Researcher: The target is a DUF6894 domain-containing protein from Sphingomonadales: MARYNIELRTESRVSETLQVEKADLTELRIEVARFVGDLLKDHANQIWIDEDWRVDVTDQTGLILYVMQITATNSAATAPLRR

The starting binder is an antibody Fv: VH: QVQLQQSGAELVKPGASVKLSCTPSGFSITRHDMQWVKQRPEQGLEWIGRIYPYFGDIKYDPKFQGKATITADTSSNTAYLQLSSLTSEDTAVYYCASHDIFVPGAIYLEYWGQGTTVTVSS VL: DIEMTQSPSSLGVSVGEKVTMSCKSSQNLYNSKRKKDALAWYQQKPGQSPKLLIYWASTRESGVPDRFTGTGSGTDFTLTISSVKAEDLAVYYCQQSYTEPYTFGAGTKLELK

The two are predicted to dock like this:
Amino acid sequence: MARYNIELRTESRVSETLQVEKADLTELRIEVARFVGDLLKDHANQIWIDEDWRVDVTDQTGLILYVMQITATNSAATAPLRR
Amino acid sequence: QVQLQQSGAELVKPGASVKLSCTPSGFSITRHDMQWVKQRPEQGLEWIGRIYPYFGDIKYDPKFQGKATITADTSSNTAYLQLSSLTSEDTAVYYCASHDIFVPGAIYLEYWGQGTTVTVSS
Amino acid sequence: DIEMTQSPSSLGVSVGEKVTMSCKSSQNLYNSKRKKDALAWYQQKPGQSPKLLIYWASTRESGVPDRFTGTGSGTDFTLTISSVKAEDLAVYYCQQSYTEPYTFGAGTKLELK
Repeated sequence: MARYNIELRTESRVSETLQVEKADLTELRIEVARFVGDLLKDHANQIWIDEDWRVDVTDQTGLILYVMQITATNSAATAPLRR
Repeated sequence: QVQLQQSGAELVKPGASVKLSCTPSGFSITRHDMQWVKQRPEQGLEWIGRIYPYFGDIKYDPKFQGKATITADTSSNTAYLQLSSLTSEDTAVYYCASHDIFVPGAIYLEYWGQGTTVTVSS
Repeated sequence: DIEMTQSPSSLGVSVGEKVTMSCKSSQNLYNSKRKKDALAWYQQKPGQSPKLLIYWASTRESGVPDRFTGTGSGTDFTLTISSVKAEDLAVYYCQQSYTEPYTFGAGTKLELK
């Protein structure tokens, strides 16, 4: 068992770091993917405002183990609709 | 209006166990870090532990390991604190408190329940 | 565990006075990713639940009056009430959220004289 950090970052800010204890890094990666999916579901319009979300999974030394990145972009045709 | 509704006061005998509940209104416990805090009469606040219901991850202050058991039931949207082998030192008000883990930068206890008084009397 | 030491334990003041109270941590609370100290202040009035006043050492929670100011960094923090009102009678607690267990100070009781 070891402790890992899950950190959400957006273009505008860095979110809080969640610390979890897991024995299986492969299982942790799947759980993080579900967490990111639920973030997107709950904040569906926010991705269009911030346009770039990044979730880092690190060990206790700060070494990055996994990264998930989600990007949403308005084209030139819809840029004025953003906001 | 976010509220954390806690179960009612408990009068219990030494050696018994008690299970306290905390049910939020206005949000799912899976969105929150659900924490428990003890306050003995006319004394300060002690952090007991927390659960992330989303991950099933639980952390205790070592002083409360063996005394406290924190659980959550997402189907009833309720977090629980069980206290075992009660003594007079367990007489206190027990608060649940939380913050939204889906909101950046918010690990401070923004939401508090009304507290549950546990009285252990011989 | 990070120990949190608050002083004084109680403080008698008159309405309108400026009040300061201290919170010291046994470890540095600076979060380099947030560039802020992981320190919060809570107010607990008699018979009530604690209420968040200040987080990240100096940021006021929504609805908290401007007379409440958090200052300090590293291991030394101060809560200041610039002009005390009768409604400010409470116990004030600091809490670190740098690492679990998230420990509280013993509190400073503010009493009106």

How does it sit?

Modeller: Every structure and outcome here is a computed prediction, untested by experiment. Numbering is sequential along each chain, and binder residues carry a VH or VL label.

VH Y52, Y54 and F55 cover a largely hydrophobic patch where target strand residues I6, L18 and V20 meet helix residue F35. VH F102 lies against that helix, and VH R31 forms a salt bridge with its D42. VL K33 and E100 pair with target E7 and R3, respectively.

Researcher: What do VH D33F, VH Y54W and VL T59N do together?

Modeller: Predicted affinity increases, and this variant becomes the running best. VH F33 rests on target E16 and L18, where aspartate had no stable contact, plausibly adding hydrophobic cover while removing a negative charge near E16. VH W54 lies along target R34, F35 and D38 without the tyrosine's hydrogen bonds. VL 59 stays out of contact. The pose also shifts, so credit is hard to assign.

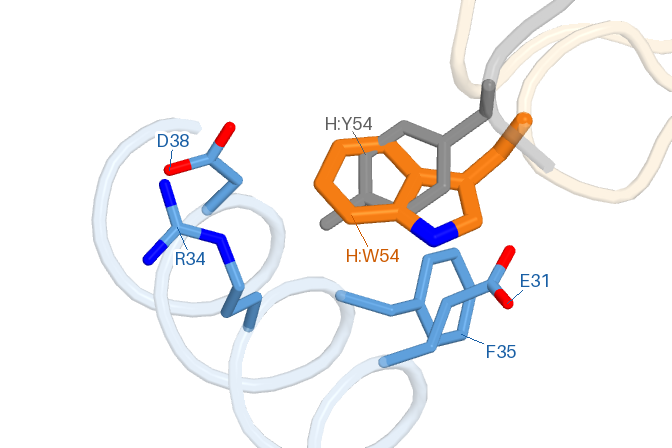
VH Y54W beside target R34, F35 and D38, with the old side chain gray, the new one orange and target residues blue. The close-ups each come from a single predicted structure, whose polar contacts are dashed; the description keeps to bonds found in a majority of the models.

Researcher: What about VH W54Q with VL R34K?

Modeller: It ranks about the same, so neither swap is kept. VH Q54 retains only target F35, and VL K34 touches target V14 but lacks arginine's hydrogen bonds to the V14 and S15 backbone. The contacts don't explain why these losses are tolerated.

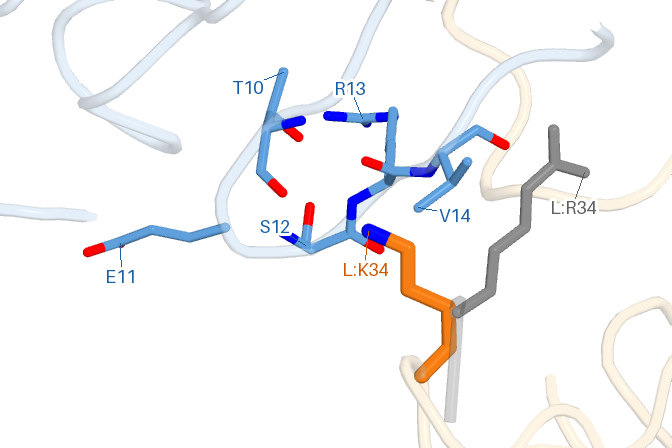
VL R34K near target R13 and V14, with the old binder overlaid on the new pose.

Researcher: And VH R31K, F33D and D57L?

Modeller: That is a large predicted loss, and the running best stands. The variant cannot be placed reliably, so only the old contacts offer clues. The swaps remove the ring on target E16 and L18, and alter the residues pairing with target D38 and D42 and bonding to the Q19 backbone. Any could contribute.

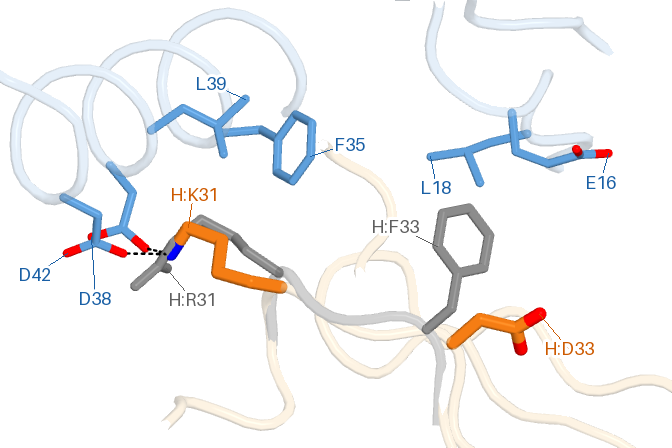
VH R31K and F33D with target E16, L18, D38 and D42.

Researcher: How do VH D57T and P104N fare?

Modeller: The variant ranks worse and is dropped. VH T57 touches target Q19 and V20 but loses aspartate's hydrogen bond to the Q19 backbone. VH N104 bonds to target R13, where proline rested, while the VH F102 backbone loses its bond to R13. The new bond may not repay those lost.

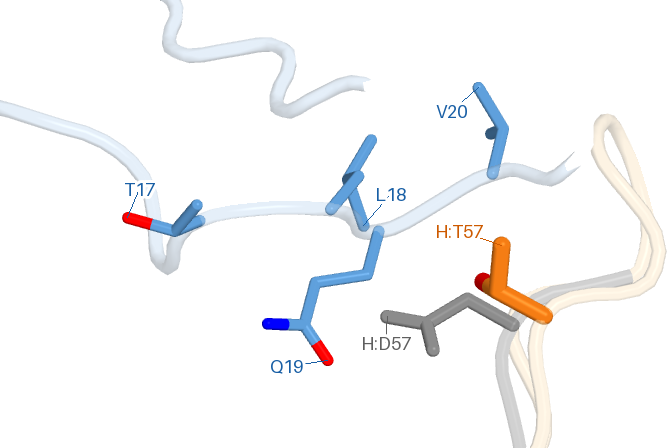
VH D57T beside target L18, Q19 and V20.

Researcher: What happens with VH Y52F and VL E100Y?

Modeller: The pair is computed to be favorable and joins the running best. VH F52 keeps the contacts with target L18 and F35, which apparently need no hydroxyl. VL E100 sits near target E16 in the shifted pose, and tyrosine replaces that likely repulsion with a hydrogen bond. Either swap could be responsible.

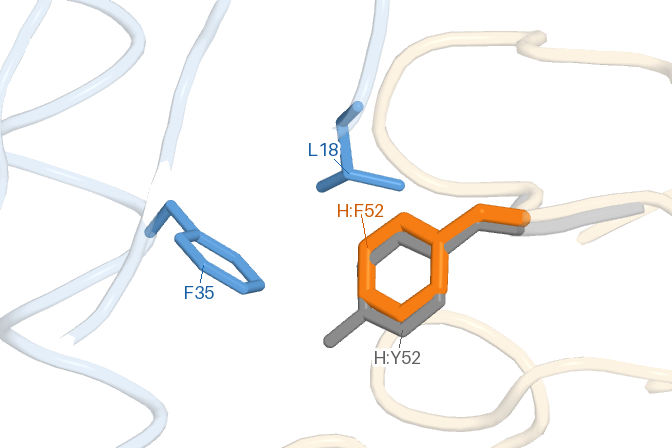
VH Y52F with target L18 and F35.

Researcher: And VH H99Y with A106N?

Modeller: It ranks better, and both swaps are carried forward. VH Y99 hydrogen-bonds to target E16, whereas histidine had no lasting contact. VH A106 only grazed E16, and asparagine finds no regular partner. Tyrosine's longer reach is a plausible explanation, though it is not tested alone.

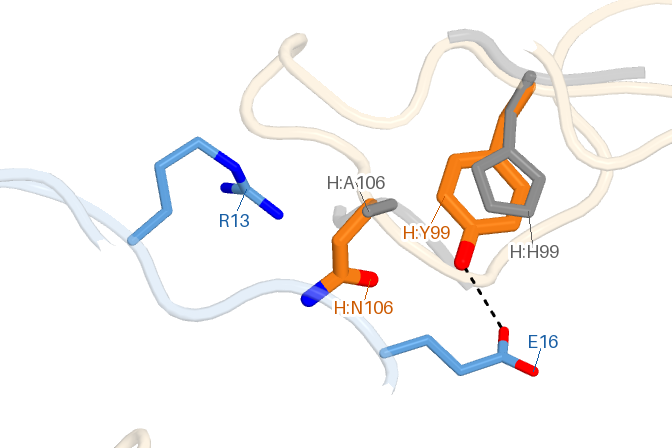
VH H99Y and A106N with target R13 and E16.

Researcher: What comes of VH F102L, VH V103G and VL Y102W?

Modeller: A predicted gain, making this the running best. VH L102 keeps target L39, H43 and W53, and exchanges T10 and Q46 for L8, a more hydrophobic neighbor. Its backbone still bonds to target R13, and now so does that of VH G103, where valine only brushed R13. Glycine's flexibility may help the loop settle. VL W102 gives up tyrosine's hydrogen bond to target E16, so not every swap need be helping.

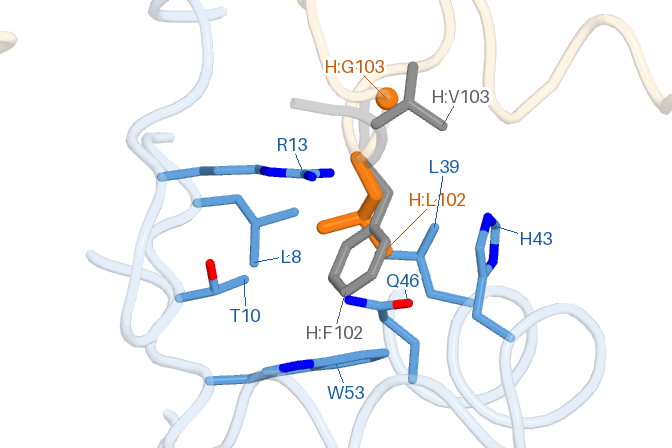
VH F102L and V103G among target L8, R13, L39, H43 and W53.

Researcher: How about VH F33W, F55G and L102M?

Modeller: Predicted affinity is essentially unchanged, and the running best stays. VH W33 keeps target E16 and L18, while VH M102 holds L8, L39 and H43, trading W53 for R9 and S15. VH G55 gives up phenylalanine's broad contact with the hydrophobic patch. VH W54 moves onto target I6 and L18, which may compensate.

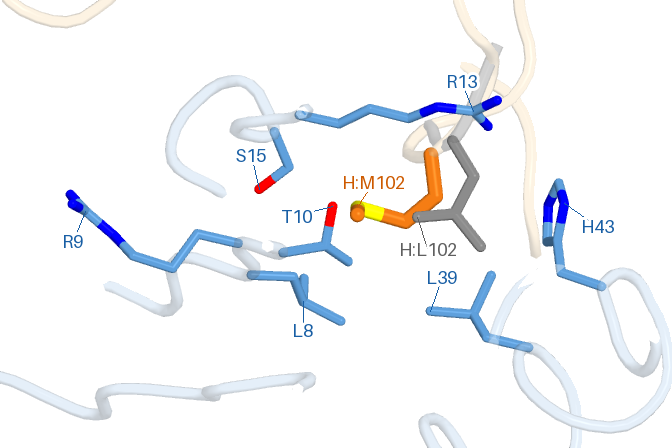
VH L102M with target L8, R9, S15, L39 and H43.

Researcher: And VH F33D, F55W and L102K?

Modeller: This variant ranks far worse and is discarded. No reliable pose emerges, so its contacts are unknown. It puts charges where VH F33 covered target E16 and L18 and where VH L102 met L8, L39 and W53, and burying charge is generally costly. The bulkier VH W55 might also crowd its patch.

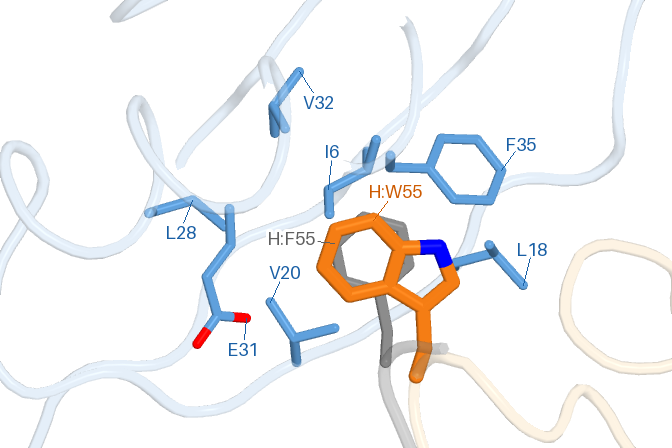
VH F55W with target I6, L18, V20, V32 and F35.

Researcher: What do VH R31L, F55Y and L102G give?

Modeller: Predicted affinity decreases, so none is kept. VH L31 still lies on the target helix but cannot form the salt bridge to D42. VH Y55 keeps most of phenylalanine's contacts, missing target V32. VH G102 preserves the backbone bond to target R13 but has no side chain to meet L8, L39, H43 and W53. The lost packing and charge pairing are plausible costs.

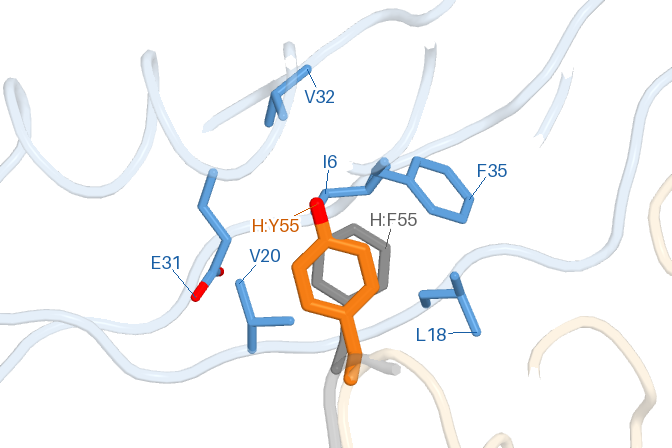
VH F55Y against target I6, L18, V20, E31, V32 and F35.

Researcher: What about VH W54M with P104W?

Modeller: That is computed to be unfavorable and is left behind. VH M54 keeps target F35 but loses R34 and D38, and VH F55 slips off target E31 and V32. VH W104, like proline, hardly reaches target R13. Since glutamine at VH 54 shed the same contacts without an evident penalty, the cause may lie in the disturbed neighbor or the added bulk at VH 104.

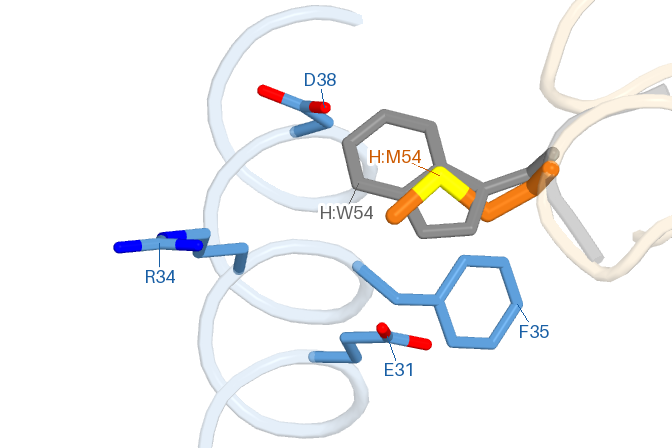
VH W54M beside target E31, R34, F35 and D38.

Researcher: And VH F33Y with N106A?

Modeller: It ranks worse, leaving the running best in place. VH Y33 covers target E16 and L18 as phenylalanine did. VH A106 loses asparagine's faint contact with target R13 through S15, and VH I101 leaves target F35. These small differences don't clearly explain the result.

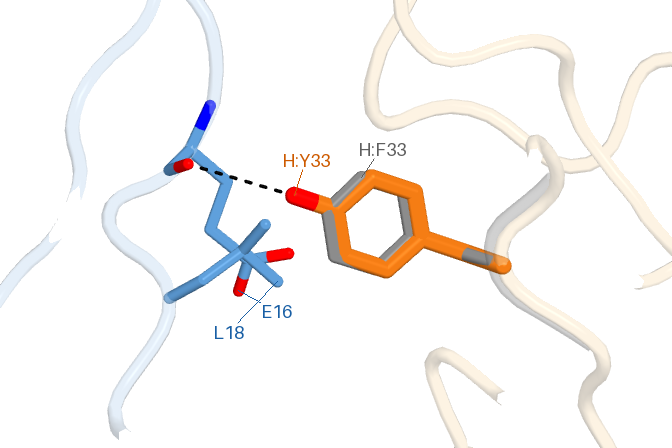
VH F33Y with target E16 and L18.

Researcher: How do VH D57N and L102Y compare?

Modeller: They bring a predicted loss and are not adopted. VH N57 preserves the bond to the target Q19 backbone. VH Y102 gains a hydrogen bond to target D50 but abandons L8 and L39, suggesting that leucine fits this hydrophobic spot better. VH K59 also loses its bond to target Q19, so the cause remains open.

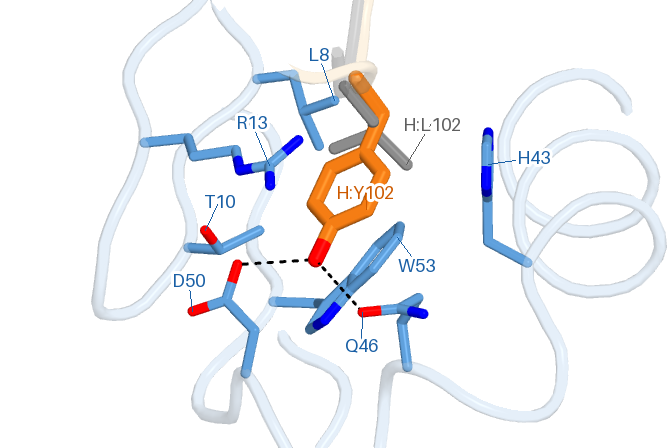
VH L102Y with target L8, H43, Q46, D50 and W53.

Researcher: What follows from VH R31K and R50G?

Modeller: Predicted affinity decreases, and both arginines stay. VH K31 keeps the salt bridge to target D42 and adds one to D38. VH G50 loses the bridge to target E16, while VH I101 comes away from target L8 and F35. Because lysine preserves its charge pairing, the glycine looks the likelier cause.

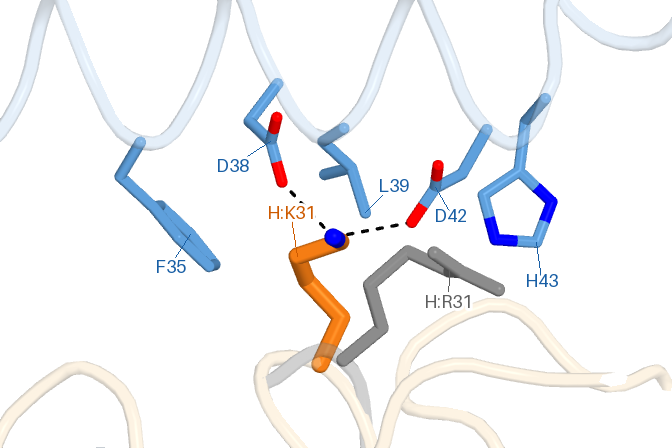
VH R31K beside target F35, D38, L39, D42 and H43.

Researcher: And VH D57T with N106Q?

Modeller: The pair is computed to be unfavorable and is set aside. VH Q106 reaches further than asparagine, lying against target R13 and bonding to the V14 backbone. VH T57, however, only skims the strand and loses the bond to the target Q19 backbone. Both variants with this threonine lose that bond and rank worse, which suggests it matters.

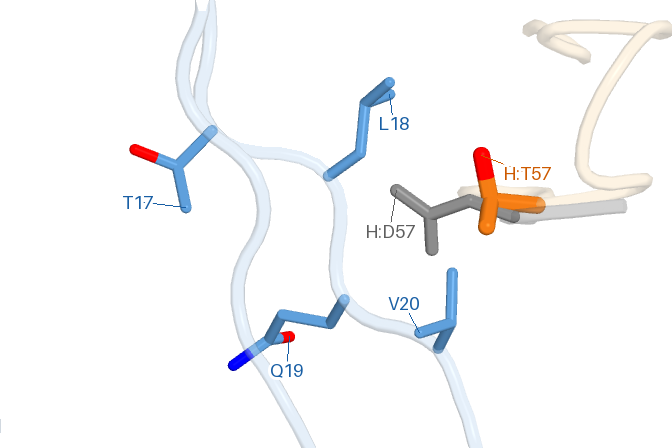
VH D57T along target T17, L18, Q19 and V20.

Researcher: What about VH D100S and I101F?

Modeller: The ranking is about level, so the running best is unchanged. VH F101 adds target L18 and L39 to isoleucine's L8, S15 and F35, while VH S100 loses aspartate's hydrogen bond to target H43. The effects may cancel, or both may be small.

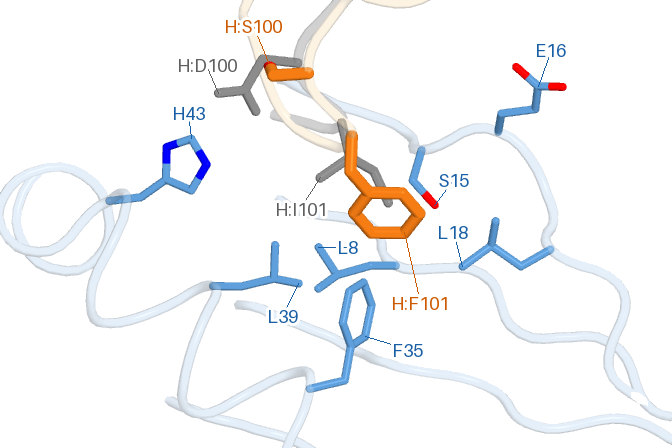
VH D100S and I101F with target L8, S15, L18, F35, L39 and H43.

Researcher: Which design is best overall?

Modeller: The one carrying VH D33F, Y52F, Y54W, H99Y, F102L, V103G and A106N, with VL T59N, E100Y and Y102W. It ranks far better than the start, and its interface is predicted with confidence.

Its sequence is: VH: QVQLQQSGAELVKPGASVKLSCTPSGFSITRHFMQWVKQRPEQGLEWIGRIFPWFGDIKYDPKFQGKATITADTSSNTAYLQLSSLTSEDTAVYYCASYDILGPGNIYLEYWGQGTTVTVSS VL: DIEMTQSPSSLGVSVGEKVTMSCKSSQNLYNSKRKKDALAWYQQKPGQSPKLLIYWASNRESGVPDRFTGTGSGTDFTLTISSVKAEDLAVYYCQQSYTYPWTFGAGTKLELK

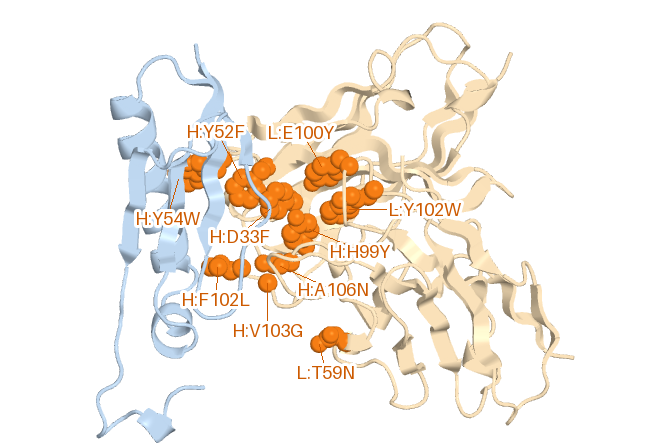
The final complex, with the target pale blue, the binder pale orange and side chains that differ from the start as orange spheres.

Researcher: So what does this target want from a binder?

Modeller: The swaps come in groups, so individual preferences are inferences. The predictions favor hydrophobic cover where the target's strands meet its helix: aromatic rings at VH 33, 52, 54 and 55 around target L18 and F35, a nonpolar side chain at VH 101, and leucine, or perhaps methionine, at VH 102 against target L8 and L39.

Around that core, they favor complementary polar partners. Target E16 takes a positive charge from VH R50 and hydroxyls from VH Y99 and VL Y100, while target D42 and E7 pair with VH R31 and VL K33. VH D57 bonds to the target Q19 backbone, and the backbone of VH L102 and G103 holds target R13.

They disfavor combinations that put acidic residues near target E16, remove VH R50, or place threonine at VH 57 or lysine, glycine or tyrosine at VH 102. An added hydrogen bond is not enough by itself: several variants gain one, give up established contacts and rank worse.